The starting design is an antibody Fv that rests against helices of a helicase associated domain-containing protein from Streptomyces erythrochromogenes.

Target sequence: MNGRKRHLPRPPGETPAERRAALWDRNLGIAARYAAEHGHLHVPTGCIAEGLRLDAWLYRQRRAWRNGQLTPRQQAALTELGVAVEAPSASMQVPAAGDPG

Starting design: VH: EVQLQQSGAELVKPGSSVKISCKTSGDSITDYAMNWVKQSHGKSLEWIGNIIAYYDLLRYNQKFKGKATLTVDKSSSTAYIQLNSLTSEDSAVYYCARGKGPGPLPFSGGLAYWGQGTTLTVSS VL: DIVMTQSPASLSASVGDTVTITCRASEFISNKLTWYQQKQGGSPQLLVYAASNLADAVPSRFSGSGSGTQFSLKINRLQPEDFGTYYCQHNTIRSSAFGGGTKLEIK

Co-folded model of the target and the binder:
Amino acid sequence: MNGRKRHLPRPPGETPAERRAALWDRNLGIAARYAAEHGHLHVPTGCIAEGLRLDAWLYRQRRAWRNGQLTPRQQAALTELGVAVEAPSASMQVPAAGDPG
Amino acid sequence: EVQLQQSGAELVKPGSSVKISCKTSGDSITDYAMNWVKQSHGKSLEWIGNIIAYYDLLRYNQKFKGKATLTVDKSSSTAYIQLNSLTSEDSAVYYCARGKGPGPLPFSGGLAYWGQGTTLTVSS
Amino acid sequence: DIVMTQSPASLSASVGDTVTITCRASEFISNKLTWYQQKQGGSPQLLVYAASNLADAVPSRFSGSGSGTQFSLKINRLQPEDFGTYYCQHNTIRSSAFGGGTKLEIK
């Protein structure tokens, strides 16, 4: 039914695009687990969660969103976690404290 | 066409454990938040927790930590709740429930599909 | 923990009446509020999700409104099949909880 996002082990012959999507979903999962534990994604500068610089990853997602580089699926996922994109003056900070909306 | 079929009623003794199943048909089990809900006779609904297998994301109501364990078996499309150290306070109807469609994190669209409920009776 | 306060706890009304049930969250939950109906002997059934979206096959006499912390379910021109118990639920990334329910009885 649904493709690569539902199963962590990689099937033989996985394309580079499928691998990139799976890696993005893995990092989304790290962010989701952090948010479930803390109730928010206002991560401290330098925060490492499950081996990921979560602050840097969130910063990159907000920037990619602003630049039109995220798919609608990726935008919806980040919205579910409380990540928002605001005007540049409000969002010029290091990847802590997203823009709740 | 999505159906959630729960295992049958259970009558058990205090101090034992029970495992209630919820089998999904018509759709994938891994992409949705499978929720478990308790309803004691004549009482309100209590959210126990949920699991999204794809993201390895487990959430519990604090009241049920240590009491309930949620798991998913992907090969059988079956979700489970295990309840430990049973007392008469655990006697209730237990429901599984999930949302209608896959969202990117599919716990936010309301619980469109419910199992029929499993009655658990804990008596000496 | 976010507490959901649902009121009234019970409500008597006649067929044809319009009723409003309210639900208040102890913290901001945006529009992440869902309404369910449970008839005696049955499983809960989804009525409204995301505060104001009607679920499939729900009659248009039901409507949901609100955001933030204050939410309402309105039922216009009550029908005999509308009597039962109504629950609100919040569902955020951290947790979920149901309100205490509103029993809607025939007057």

Numbering is sequential along each chain. Binder residues carry HC (heavy chain) or LC (light chain), and unprefixed residues belong to the target. All structures are modelled, and every verdict on binding is a prediction drawn from them, not a measurement.

In CDR-H2, HC Y54 hydrogen-bonds to D25, HC Y55 lies along D25, L28 and G29, and HC L57 covers A32 and R33. In CDR-H3, HC L105 nestles among L28, A32, E80 and L81, while HC S108 hydrogen-bonds to E80. CDR-L3 sets LC I93 against A35, A36 and L81, and LC R94 against G39.

## Trial 1

What happens with HC S28→L, HC D31→T, HC Y54→S and LC R94→L? Predicted affinity falls sharply against the starting design, the first baseline, and no reliable pose emerges. The first two positions had no stable contact, so disturbed contacts with D25 or G39 are likelier causes.

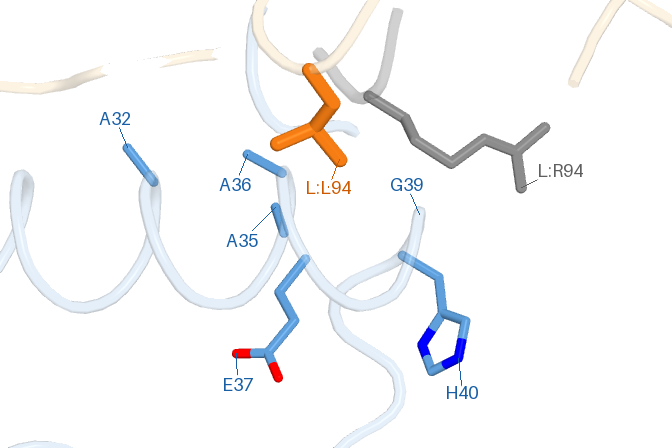
LC R94→L is overlaid on the earlier pose near A36 and G39, with the old side chain gray, the new one orange and target residues blue. The close-ups each come from a single predicted structure, whose polar contacts are dashed; the text follows the consensus of the predictions, so the two can differ.

## Trial 2

How do HC S28→E, HC Y54→F, HC Y55→G and HC S108→Y fare? The calculation strongly disfavors them and cannot place the binder with confidence. Phenylalanine lacks a hydroxyl for D25, glycine offers L28 no side chain, and tyrosine may crowd E80. Any of these could contribute.

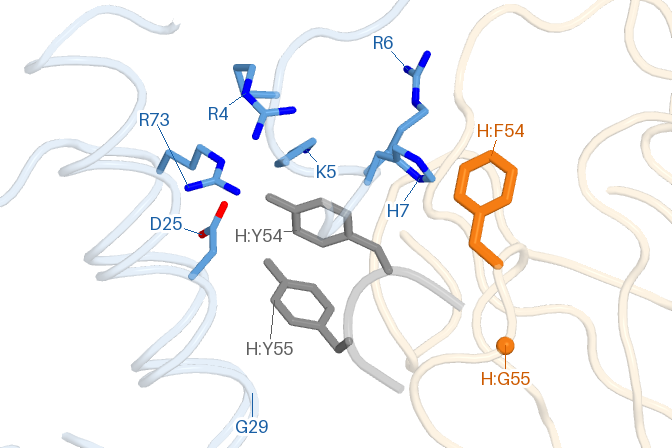
HC Y54→F and HC Y55→G are overlaid on the earlier pose near D25 and G29.

## Trial 3

What about HC S28→R, HC L57→M, HC L105→Y and LC I93→N? The modelled interface deteriorates greatly, leaving the pose uncertain. HC L105 and LC I93 both lay against L81, so the new polar groups may suit this hydrophobic patch poorly.

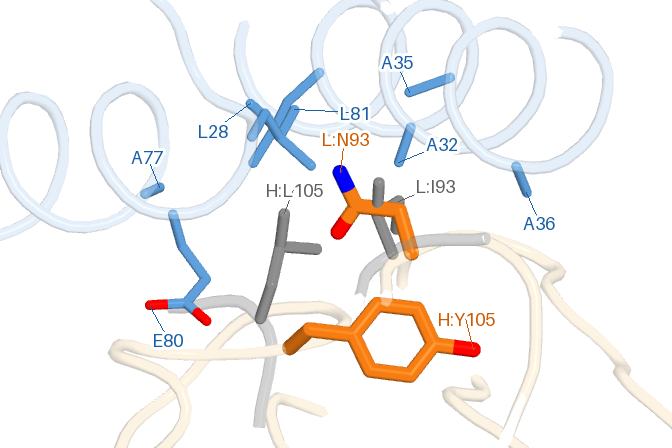
LC I93→N and HC L105→Y appear with L28, A35 and L81.

## Trial 4

Does HC D31→E make a difference? Predicted affinity holds about level, and the baseline stays. Neither acid engages the target steadily from this CDR-H1 position.

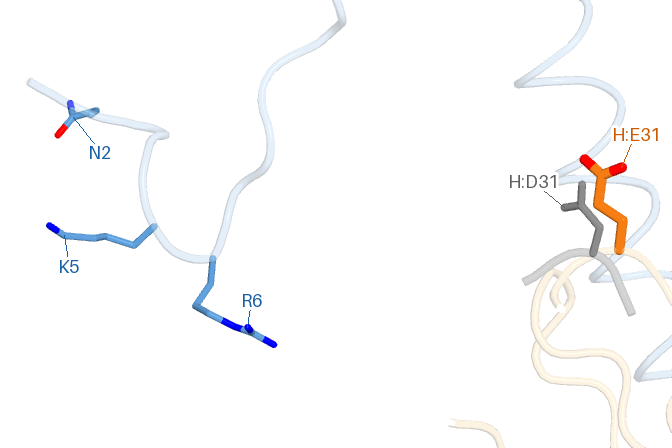
HC D31→E appears with N2, K5 and R6.

## Trial 5

What does HC P106→F do? The modelled interface improves, and this variant becomes the baseline. The proline had no lasting contact, whereas the phenylalanine makes a backbone hydrogen bond to E80. Proline lacks a backbone NH, so supplying one plausibly helps CDR-H3 hold the glutamate.

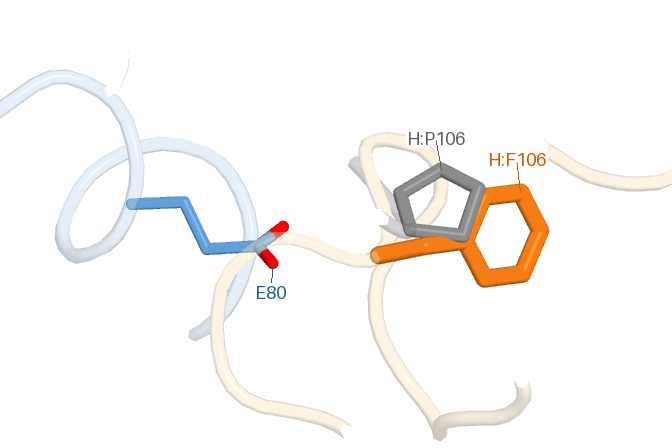
HC P106→F is shown with E80.

## Trial 6

Where do HC Y54→R, HC G103→L, HC P104→V and LC K32→R lead? Predicted affinity decreases. HC R54 forms a salt bridge with D25 but approaches the similarly charged R73. HC V104 gives up the proline's packing against A77, HC L103 only grazes E80, and LC R32 finds no steady partner. The individual costs cannot be separated.

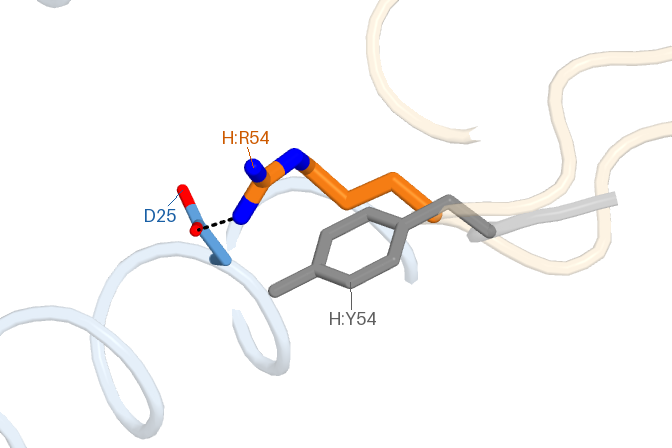
HC Y54→R is shown with D25.

## Trial 7

What comes of HC Y54→F, HC L57→M, HC F107→Y and HC S108→D? Predicted affinity falls steeply. HC F54 loses the hydrogen bond to D25, HC M57 leaves R33, and HC Y107 keeps its backbone bond to E80 but not its packing. HC D108 lets go of E80, perhaps because the acids repel.

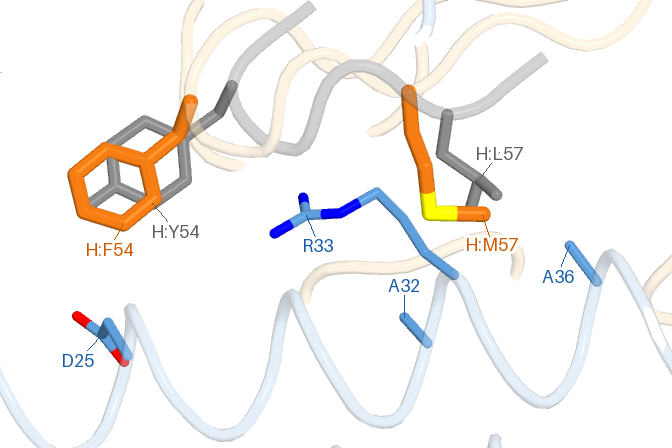
HC L57→M and HC Y54→F appear with D25, A32 and R33.

## Trial 8

How does LC K32→Y compare? The calculation has no clear preference, so the lysine stays. It only brushed T79 and E80, while tyrosine hydrogen-bonds to the T79 backbone in a shifted pose. An added bond need not bring a net gain.

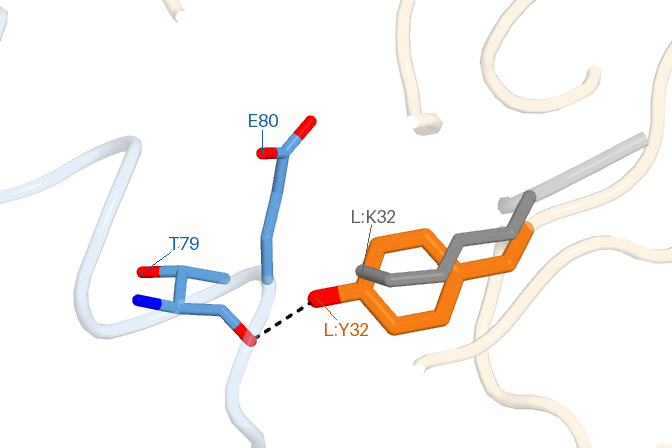
LC K32→Y is shown with T79 and E80.

## Trial 9

What follows from HC Y54→W, HC P104→S, HC L105→F and LC R94→L? The set is heavily disfavored by the calculation, with no dependable pose. The old residues touched D25, A77, the patch around L28, and H38 and G39, respectively. Larger rings may fit badly, but the cause is unresolved.

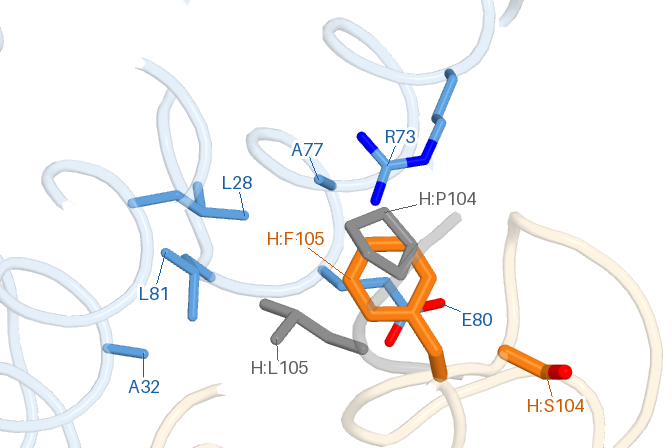
HC L105→F and HC P104→S appear with L28, A77 and L81.

## Trial 10

What does HC F107→Y do alone? Predicted affinity decreases greatly. Tyrosine keeps the backbone bond and packing at E80 and adds hydrogen bonds to the E80 and L81 backbones, so the contacts do not explain the result. Stripping water from the hydroxyl may cost more than those bonds repay.

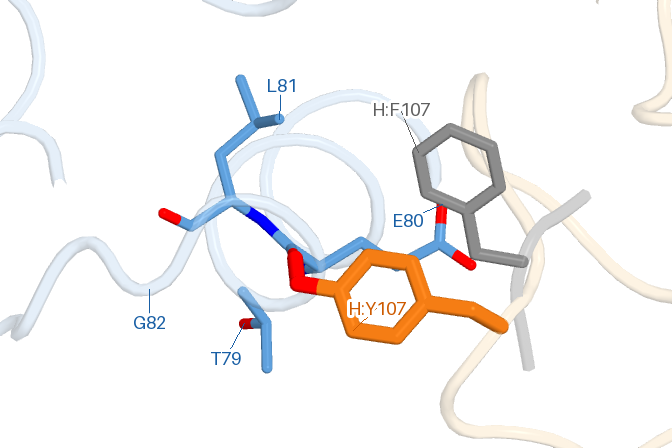
HC F107→Y is shown with E80 and L81.

## Trial 11

How do HC Y54→R, HC D56→E, HC L57→F and HC S108→G fare together? Predicted affinity rises, and all four enter the baseline. HC R54 trades a hydrogen bond for a salt bridge with D25, despite nearby R73. HC E56 turns a faint touch on R33 into a backbone hydrogen bond, HC F57 extends the packing to A36, and HC G108 keeps the backbone bond to E80.

Elsewhere, HC F106 gains A32 and L81, LC I93 gains G39, and HC Y55 leaves G29. Fuller hydrophobic coverage may help, though no single substitution can take the credit.

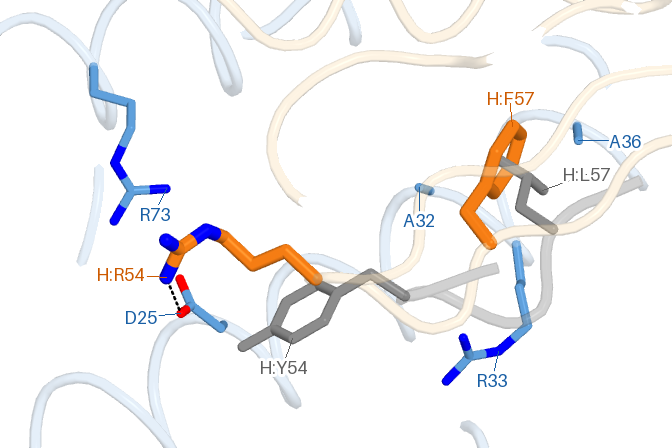
HC L57→F and HC Y54→R appear with D25, A32, R33, A36 and R73.

## Trial 12

Does HC F57→Y change anything? The modelled interface deteriorates. Both rings lie on A32, R33 and A36, so the contacts offer no explanation, although a hydroxyl may be unwelcome beside the alanines.

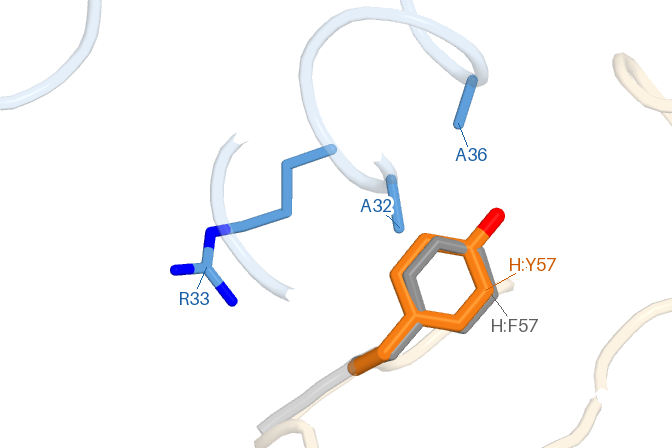
HC F57→Y is shown with A32, R33 and A36.

## Trial 13

What about HC E56→R, HC F57→G, HC P104→G and HC L105→D? Predicted affinity falls a long way, and no trustworthy pose results. The glycines remove side chains that covered A32, A36 and A77. The new charges could also be repelled, arginine by R33 and aspartate by E80.

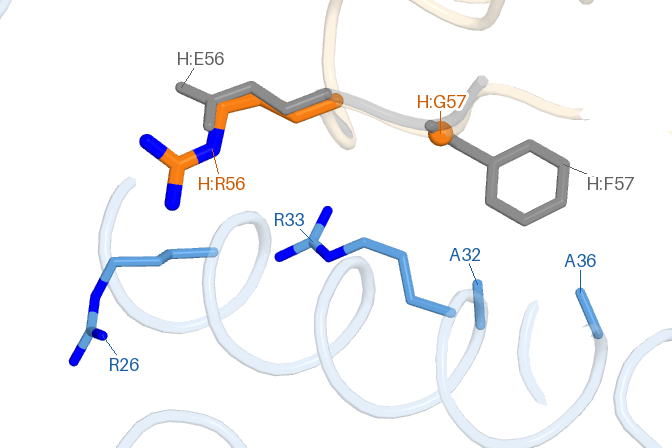
HC E56→R and HC F57→G are overlaid on the earlier pose near A32, R33 and A36.

## Trial 14

What happens when CDR-H3 takes HC G103→S, HC P104→I, HC L105→I and HC F106→L? Predicted affinity is essentially unchanged, and the baseline stands. The pose shifts, with HC I105 taking over L28 and L81 from the former HC F106, and HC positions 104 to 106 each making a backbone bond to E80. Apparently a neighbor can cover the same patch.

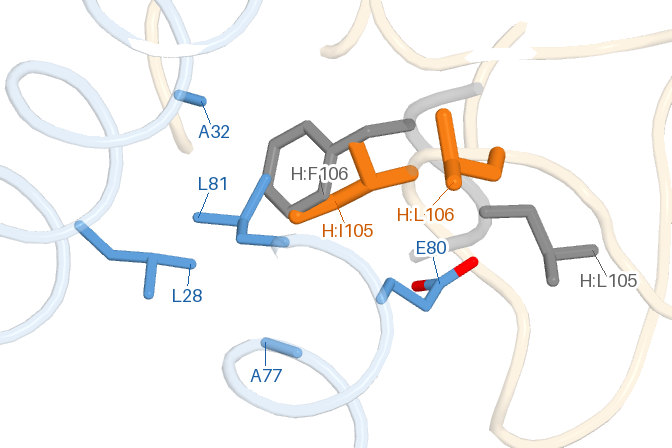
HC L105→I and HC F106→L appear with L28, A77, E80 and L81.

## Trial 15

How does HC F107→K fare? The calculation strongly disfavors it. Phenylalanine bonded to E80 and leaned on L81, but lysine holds neither. The pose moves and HC F106 loses A32 and L81, suggesting that the replaced ring also supports its neighbor.

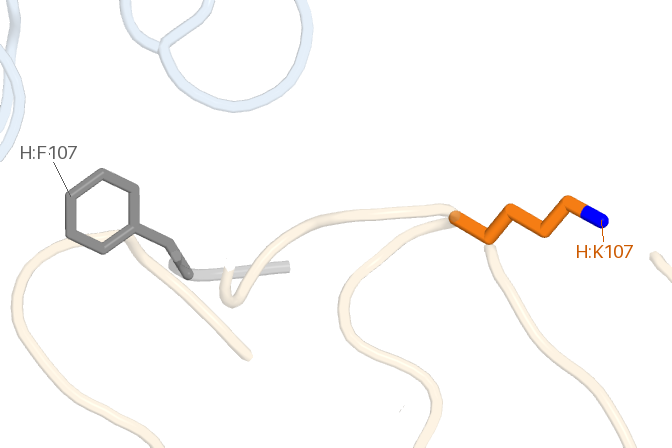
HC F107→K is shown with the old binder overlaid on the new pose and no target residue close enough to draw.

## Trial 16

What if HC A33→G accompanies the reversions HC R54→Y, HC E56→D and HC F57→L? Predicted affinity decreases. CDR-H2 gives up the D25 salt bridge, a backbone bond to R33 and the packing against A36. These losses are a plausible cause, though HC G33, which like the alanine has no stable contact, could act indirectly.

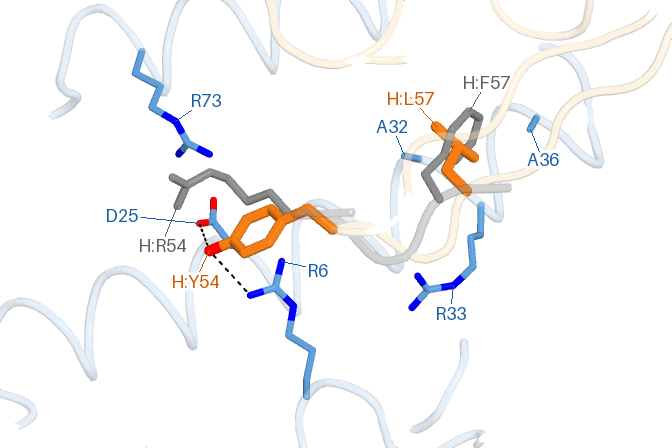
HC F57→L and HC R54→Y appear with D25, R33 and A36.

## Trial 17

What does the charge reversal HC R59→E bring? The modelled interface deteriorates severely. The arginine had no steady contact in the baseline, while glutamate touches A36, and LC R94 exchanges its bond to the H38 backbone for one to A36. These small changes hardly explain the loss, which may reflect altered electrostatics.

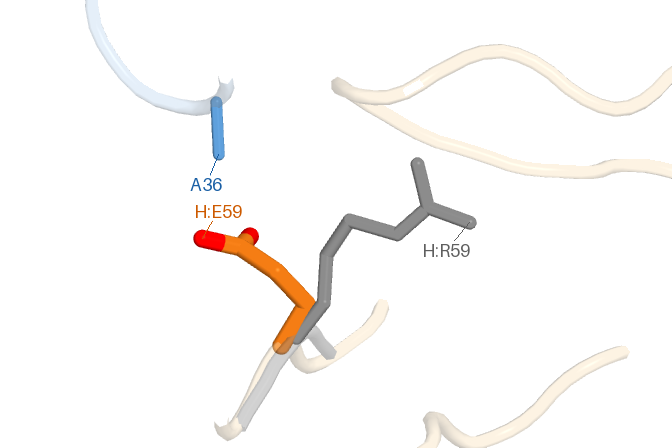
HC R59→E is shown with A36.

## The resulting design

The best design comes from trial 11 and carries HC Y54→R, HC D56→E, HC L57→F, HC P106→F and HC S108→G. Its interface is confidently modelled, and its predicted affinity is far above that of the start.

Final design: VH: EVQLQQSGAELVKPGSSVKISCKTSGDSITDYAMNWVKQSHGKSLEWIGNIIARYEFLRYNQKFKGKATLTVDKSSSTAYIQLNSLTSEDSAVYYCARGKGPGPLFFGGGLAYWGQGTTLTVSS VL: DIVMTQSPASLSASVGDTVTITCRASEFISNKLTWYQQKQGGSPQLLVYAASNLADAVPSRFSGSGSGTQFSLKINRLQPEDFGTYYCQHNTIRSSAFGGGTKLEIK

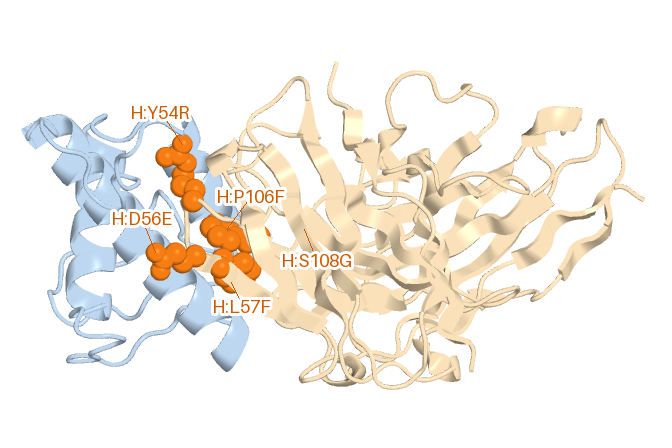
The final complex shows the target in pale blue, the binder in pale orange and the substituted side chains as orange spheres.

The predictions favor a CDR-H3 that holds E80 through backbone hydrogen bonds from HC positions 105 to 108 and covers L28 and L81 with hydrophobic side chains. Phenylalanine is preferred to proline at HC 106, and strongly preferred to tyrosine or lysine at HC 107.

In CDR-H2, they favor phenylalanine at HC 57 over A32, R33 and A36, in a combination that includes HC R54 at D25, HC Y55 at L28 and HC E56 at R33. LC I93 and LC R94 complete the interface around G39.

They argue against hydroxyls on the HC 57 and HC 107 rings, glutamate at HC 59 and, less certainly, replacing several packing residues at once with glycine or polar side chains.